Target, the probable GTP-binding protein EngB from an unclassified Hydrogenobaculum: MKFKGSYVKDFPEDKPYILLTGRSNVGKSSLINAIANTKIARVSKDPGLTATLNFYIESDIYIVDTPGYGYAKRSKEERNKWAKIINDFIEYYNENIICVFALIDSVVGPTELDAILIDYLDSKSLNTILVLTKIDKATQKELSNTLNSLKAFGKDIIQTSSKDGIGIKQLKAIIKELSHVKKR

Starting design, a 69-residue minibinder: DEEEKKEFFEKVKKKFKRYKGDSKKLDKLAERYWKIYEKFKKSGDFSDLSDDDVDILLFIMYFIFGDLN

In silico complex, binder last:
């Protein structure tokens, strides 16, 4: 996996997209680093200023890292800018998006915002895989509760730990498999 | 106003497929979201909403209703 660039507009369109979505602090940057097997994830040092999409290349696919939602110390205007950018991106680039990896914190389980986003992705007919993060930090009860809560969505679920490397090979295999499904 | 609330409930129930067949949960969800939306309509901005309610409102507006056009 290699870093391609950070964008607010004029996004690269020459490859299909896998979108990464999730709440702030869900472990999205740690997951990117685990897939890359090195520290490549770009993190905004000014989280409230500009929502940028970070593009990475893996197996001839763009992995598109979207800004985290929720929990962040954003102003109400910054939250509106986030929501607009994500909606506009998904609406305009829908044909490039071959899959969405919707990250869910295994300790917390799916939040209401997670649930609304997953239903939105369904309404756009986007293939969505639920990626549980931080399974090394979840108790057995927390993990079981999270898995039960996710049953209602009817999506494939991949359990991961970036700390312990669990599920990372499976995600890389899925990305490679998806690289053979061209949206055109 | 009453027509708008009815239309709002129909959109919420249509979009939340994971509760299909559970009209009690859908009604509770739609009423909760309507209360947040109604606060926004009355004030005309986000000033009367908590941070959590702003996040929910924006997700509803952009992701369920398609920019509330």
């Amino acid at each position: 996996m290699k870093f391609k660039g950070s964008y607010v507009k004029d996004f690269p369109e020459d490859k299909p997209y896998i979108l990464l979505t999730g709440r702030s602090n869900v472990g999205k940057s740690s997951l990117i680093n685990a897939i890359a097997n090195t520290k490549i994830a770009r993190v905004s040092k000014d989280p409230g200023l500009t929502a940028t999409l970070n593009f990475y290349i893996e197996s001839d696919i763009y992995i598109v890292d979207t800004p985290g939602y929720g929990y962040a110390k954003r102003s109400k205007e910054e939250r509106n800018k986030w929501a607009k950018i994500i909606n506009d991106f998904i609406e305009y680039y829908n044909e490039n998006i071959i899959c969405v990896f919707a990250l869910i914190d295994s300790v917390v389980g799916p939040t209401e915002l997670d649930a609304i986003l997953i239903d939105y992705l369904d309404s756009k007919s986007l293939n969505t895989i639920l990626v549980l993060t931080k399974i090394d930090k979840a108790t057995q009860k927390e993990l079981s509760n999270t898995l039960n809560s996710l049953k209602a969505f009817g999506k494939d679920i991949i359990q991961t730990s970036s700390k312990d490397g669990i599920g990372i090979k499976q995600l890389k295999a899925i990305i490679k498999e998806l690289s053979h499904v061209k949206k055109r | 106003d009453e027509e708008e609330k009815k239309e709002f409930f129909e959109k919420v129930k249509k979009k939340f497929k994971r509760y299909k067949g559970d009209s009690k949960k859908l009604d509770k969800l739609a009423e909760r979201y309507w209360k947040i939306y109604e606060k926004f309509k009355k004030s005309g901005d986000f000033s009367d909403l908590s941070d959590d309610d702003v996040d929910i409102l924006l997700f509803i507006m952009y992701f369920i209703f398609g920019d509330l056009n």

The site is mostly helical. The target's Y69, W82, I86, L113, I116, L117 and Y120 form a hydrophobic patch, bordered by K76 and R79 along one edge and E112 and D119 along another. Binder helix 3 lies across the patch, while helices 1 and 2 meet the acidic edge. All structures and binding effects here come from a structure prediction model, with nothing measured at the bench. Each design is made from, and compared with, the best so far, called the baseline.

The replacement F59M, in helix 3, is predicted to be harmless. Methionine touches the target's Y69, W82, L113 and I116 just as phenylalanine does, so a flexible nonpolar chain seems able to stand in for the ring here. The starting design remains the baseline.

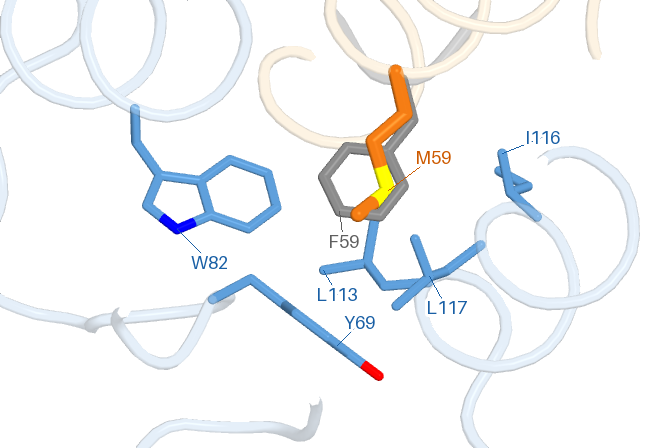
F59M beside Y69, W82, L113, I116 and L117, with the old side chain gray, the new one orange and target residues blue. Each close-up shows one of several predicted models, with close polar atoms joined by dashes; a bond that most other predictions lack is treated as absent in the text.

With F59Y, predicted binding is weaker, and phenylalanine stays. The model cannot place this design reliably, so there are no new contacts to compare. One possible cost is bringing a hydroxyl into the hydrophobic patch without a hydrogen-bond partner.

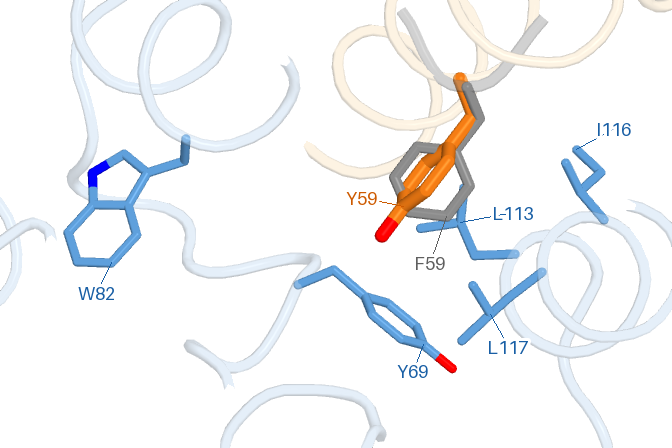
F59Y with target residues Y69, W82, L113, I116 and L117.

R18Y, in helix 1, leaves predicted binding about the same. Arginine forms a salt bridge with target D119, hydrogen-bonds to the A115 backbone and rests against A115, A152 and F153. Tyrosine lies against D119 and F153 and hydrogen-bonds to D122, which may be an even trade. The baseline keeps arginine.

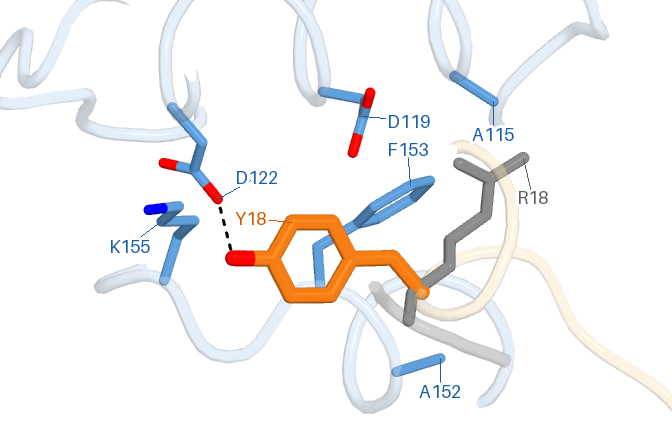
R18Y with target residues A115, D119, D122, A152 and F153.

F59L is predicted to be neutral and is not adopted. The smaller leucine still reaches target W82 and I116 but loses Y69 and L113. Elsewhere, binder Y33 gains contact with I116, and binder Y62 loses its hydrogen bond to target N80. Partial nonpolar coverage appears sufficient in this background.

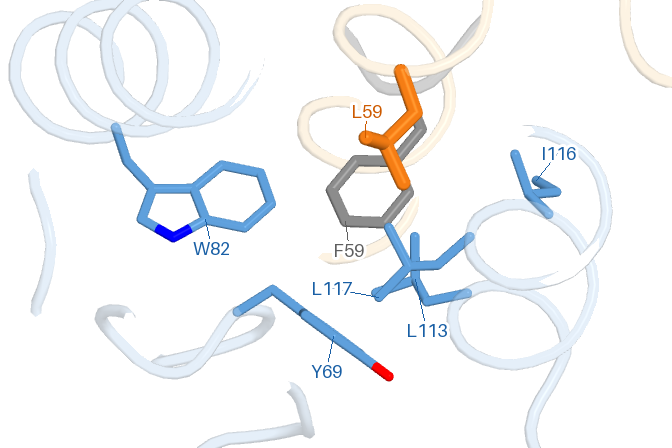
F59L with target residues Y69, W82, L113, I116 and L117.

With K15A, in helix 1, predicted binding is much stronger. Lysine touches target S123, whereas alanine sits against D119. Binder F16 gains contact with target E112 and A115, and binder R18 hydrogen-bonds to the backbone of target F153, although binder F63 loses target L117. A short, helix-favoring side chain may let helix 1 settle more snugly. This design becomes the baseline.

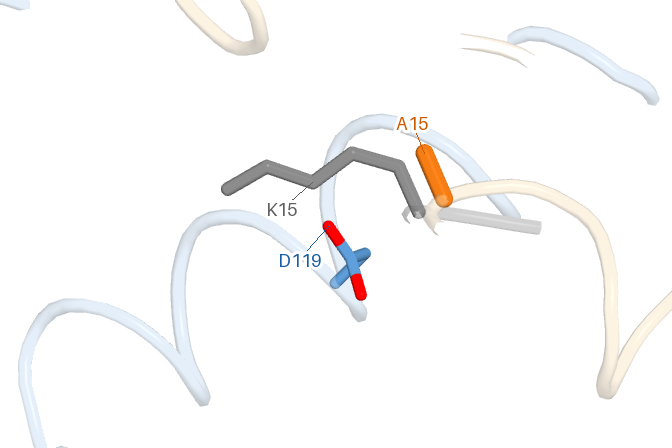
K15A beside target D119, with the old binder laid onto the new pose.

F16L, at the neighboring position, is predicted to be helpful. Phenylalanine touches target E112, A115 and I116, and leucine keeps only I116. Binder F63 regains target L117, while binder Y19 loses target P110 and F153, including a hydrogen bond to the P110 backbone. These losses do not explain the gain, though less bulk may ease the overall fit. The baseline now carries K15A and F16L.

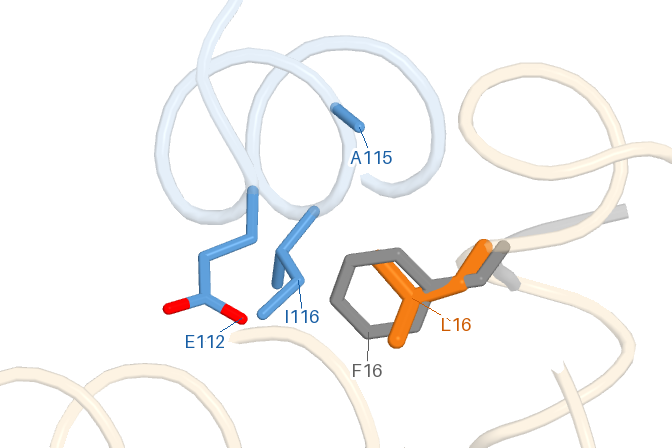
F16L with target residues E112, A115 and I116.

K14R, also in helix 1, makes little difference to predicted binding. Lysine only grazes target D119, and arginine forms a salt bridge with it. Such pairs compete with water at an interface rim, which may be why this one adds so little. The baseline is unchanged.

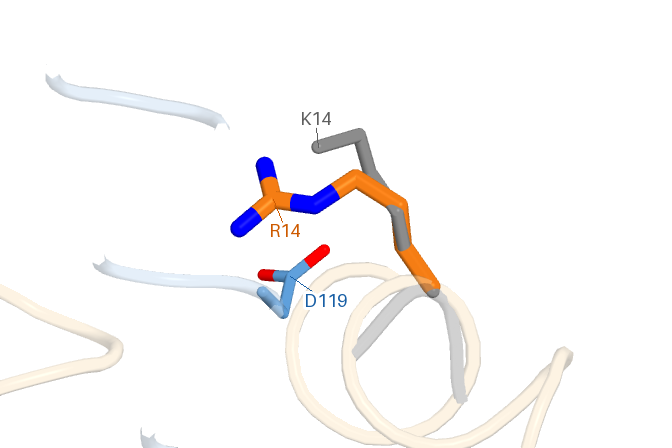
K14R beside target D119.

In helix 3, L58I is predicted to be harmless. Both isomers rest against target R79 and N80, and binder Y62 gains packing against N80. The position seems to accept either branching pattern, and leucine stays.

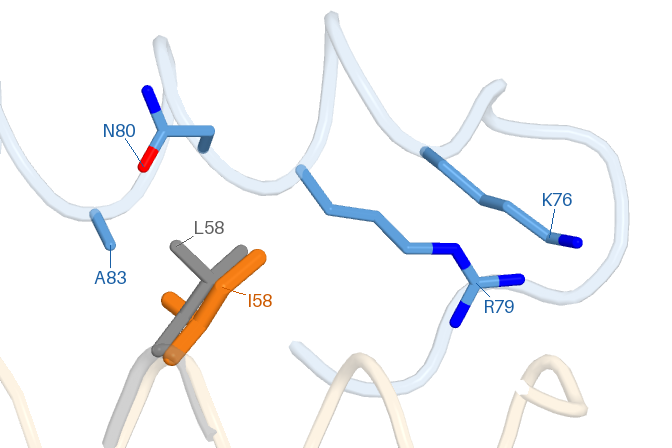
L58I with target residues K76, R79, N80 and A83.

D67E, near the end of helix 3, leaves predicted binding essentially level. Neither acid makes lasting contact with the target, so the extra length apparently reaches nothing useful. It is not carried forward.

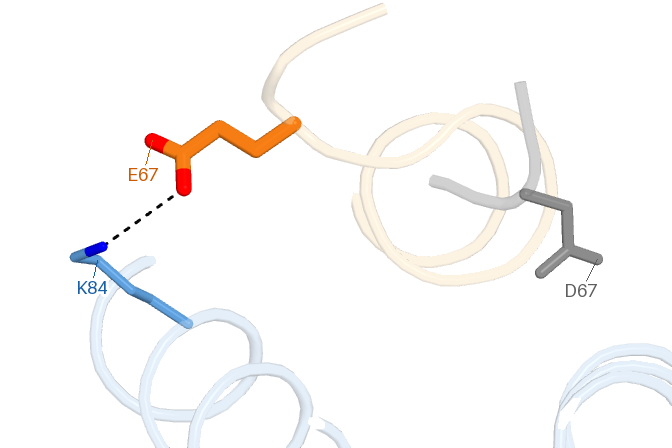
D67E near target K84, with the old binder superimposed on the new pose.

F59M, now made alongside K15A and F16L, is predicted to be harmful and is dropped. Methionine keeps target W82, L113 and I116 but exchanges Y69 for L117. Binder F63 loses L117, and the backbone of binder Y62 gains a hydrogen bond to target N87. In the starting design, this replacement keeps Y69 and is tolerated, so the altered fit may depend more on the ring.

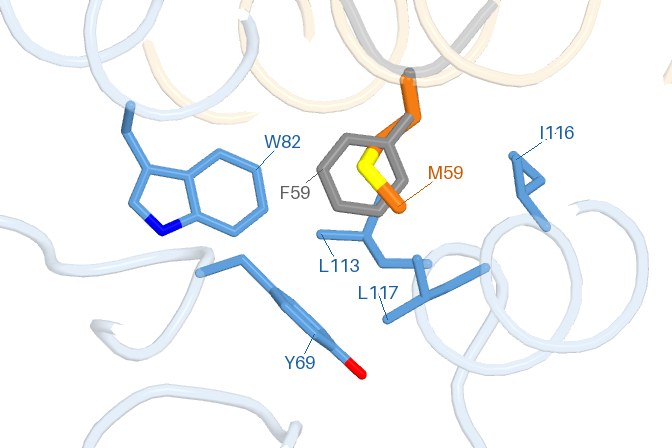
F59M among target residues Y69, W82, L113, I116 and L117.

The charge reversal D67K is predicted to be neutral. Lysine, like aspartate, finds no consistent target partner, although the binder's Y62 backbone gains a hydrogen bond to target N87. Charge seems to matter little at this position, and aspartate stays.

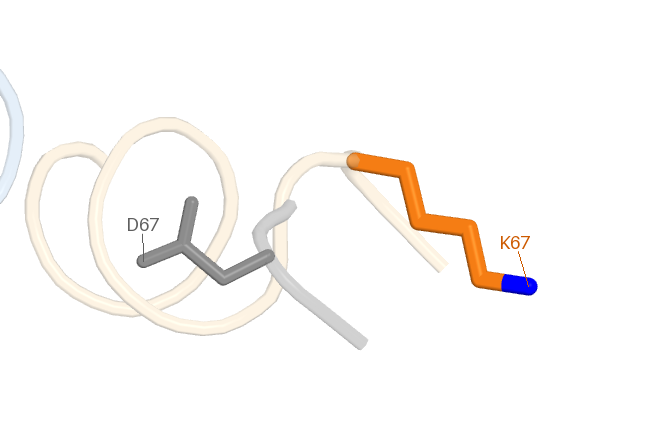
D67K, with the old binder laid onto the new pose and no target residue near enough to draw.

With D51L, early in helix 3, predicted binding hardly moves. Leucine gives up the salt bridge to target R79 but lies against both K76 and R79, while binder Y62 loses its hydrogen bond to target N80. Contact with the hydrocarbon stems of these basic residues may offset the lost attraction. The baseline keeps D51.

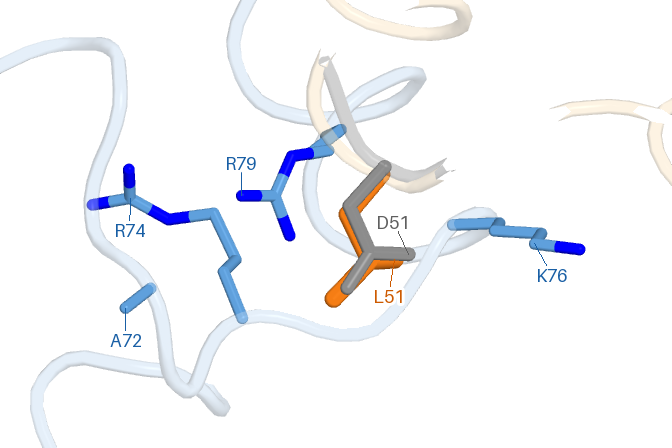
D51L with target residues A72, R74, K76 and R79.

D55K, a turn further along, is predicted to be very harmful. Aspartate nestles against target R79 and L113 and forms a salt bridge with R79. Lysine loses all of this and touches G70, plausibly turned away by the arginine's like charge. A new hydrogen bond from the binder's Y62 backbone to target N87 does not compensate, and D55 stays.

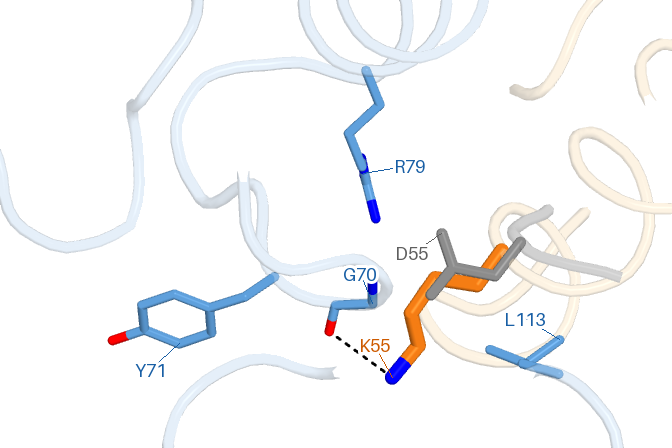
D55K with target residues G70, Y71, R79 and L113.

S47D, in the loop before helix 3, has no appreciable effect on predicted binding. An acid could pair with target K76, but aspartate only brushes it, as serine does. The replacement is not kept.

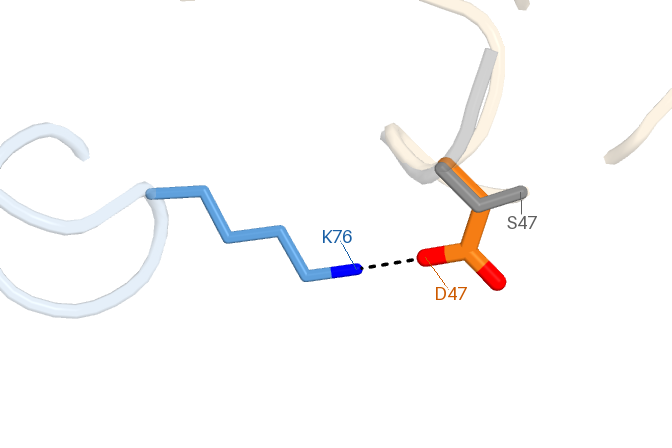
S47D beside target K76.

Y19R, in helix 1, makes predicted binding much weaker and is discarded. Tyrosine lies against target T111, E112 and A115. Arginine keeps A115 but moves to F153 and D119, forming a salt bridge with the latter. Binder R18 loses its own bridge to D119, and binder A15 and L16 lose D119 and I116, respectively. The new arginine seems to compete with R18 and unseat the helix, despite added contacts from binder R18 and K20 to target D122 and A152.

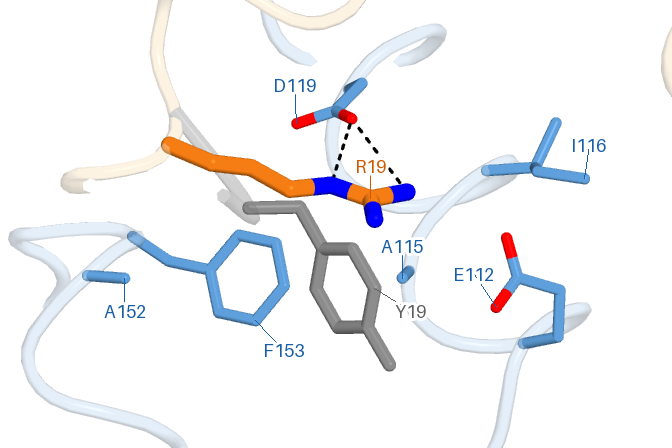
Y19R with target E112, A115, I116, D119 and F153, the old binder laid onto the new pose.

With K11V, earlier in helix 1, predicted binding is far weaker, so lysine stays. Neither side chain holds a target contact. Hydrogen bonds from binder R18 to the target's F153 backbone and from the binder's F46 backbone to target K76 disappear. Meanwhile, R18 leaves the like charge of target K155, and binder I56 gains target L113. The contacts offer no direct explanation, but valine's low helix propensity may disturb the binder's shape.

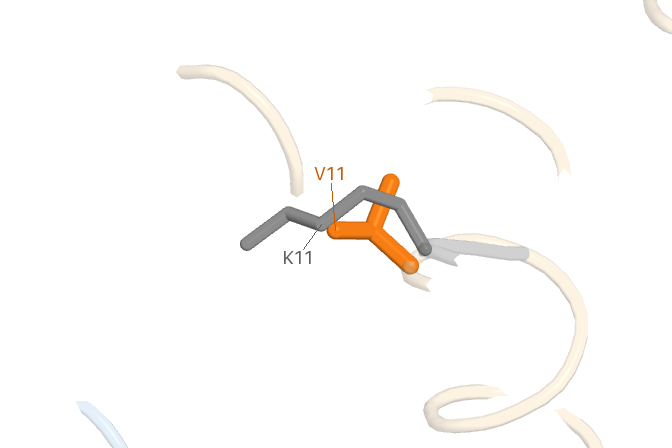
K11V, with no target residue near enough to draw.

F59Y, made on the K15A and F16L baseline, is predicted to be harmful and is not kept. Tyrosine retains target Y69, L113 and I116, but both it and binder F63 lose W82. Binder Y19 gains target P110, and the binder's Y62 backbone hydrogen-bonds to target N87. Tyrosine fares worse in both backgrounds, suggesting that its hydroxyl suits this nonpolar patch poorly.

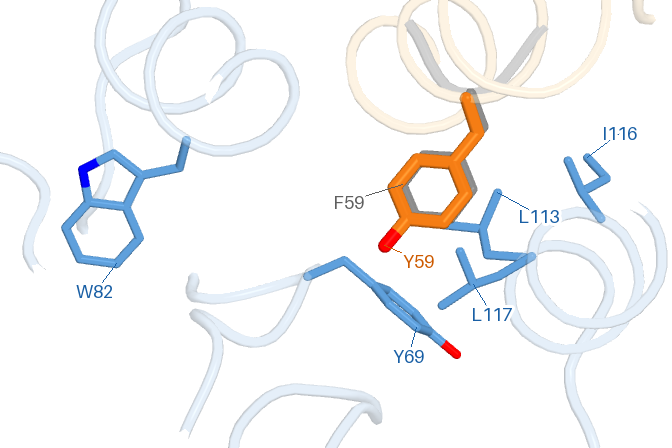
F59Y among target residues Y69, W82, L113, I116 and L117.

The best design carries K15A and F16L, has a confidently modelled interface, and is predicted to bind much more strongly than the start: DEEEKKEFFEKVKKALKRYKGDSKKLDKLAERYWKIYEKFKKSGDFSDLSDDDVDILLFIMYFIFGDLN

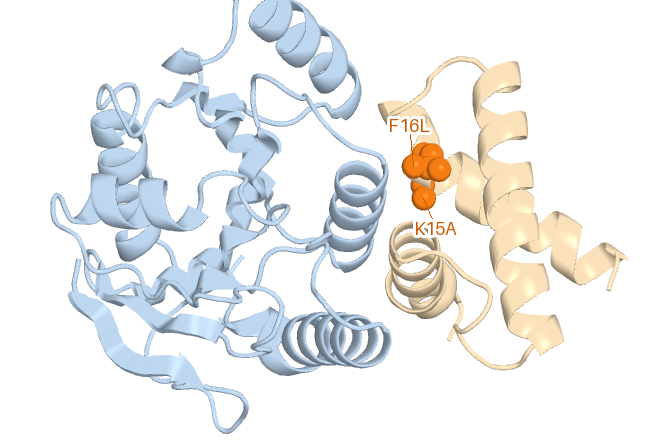
The whole final complex, with the target pale blue, the binder pale orange and the K15A and F16L side chains as orange spheres.

The predictions favor a binder that covers the patch around target W82 and I116 with nonpolar side chains, here F59 and F63, with L58 and Y62 alongside. Phenylalanine is the safest choice at binder position 59. Methionine is tolerated only in the starting background, and leucine, also tolerated there, is untested beyond it.

At the basic edge, the predictions favor aspartate at binder position 55, facing target R79, while position 51 also accepts leucine. At the acidic edge, they favor a small residue at 15, leucine over phenylalanine at 16, and tyrosine over arginine at 19. Position 18 accepts arginine or tyrosine, and binder R32 and Y33, never varied, pair with target E112.

The replacements tried at peripheral binder positions 14, 47 and 67 offer no predicted gain. The changes to avoid are a hydroxyl at 59, a positive charge at 55 or 19, and valine at 11, a position that appears to matter even without touching the target.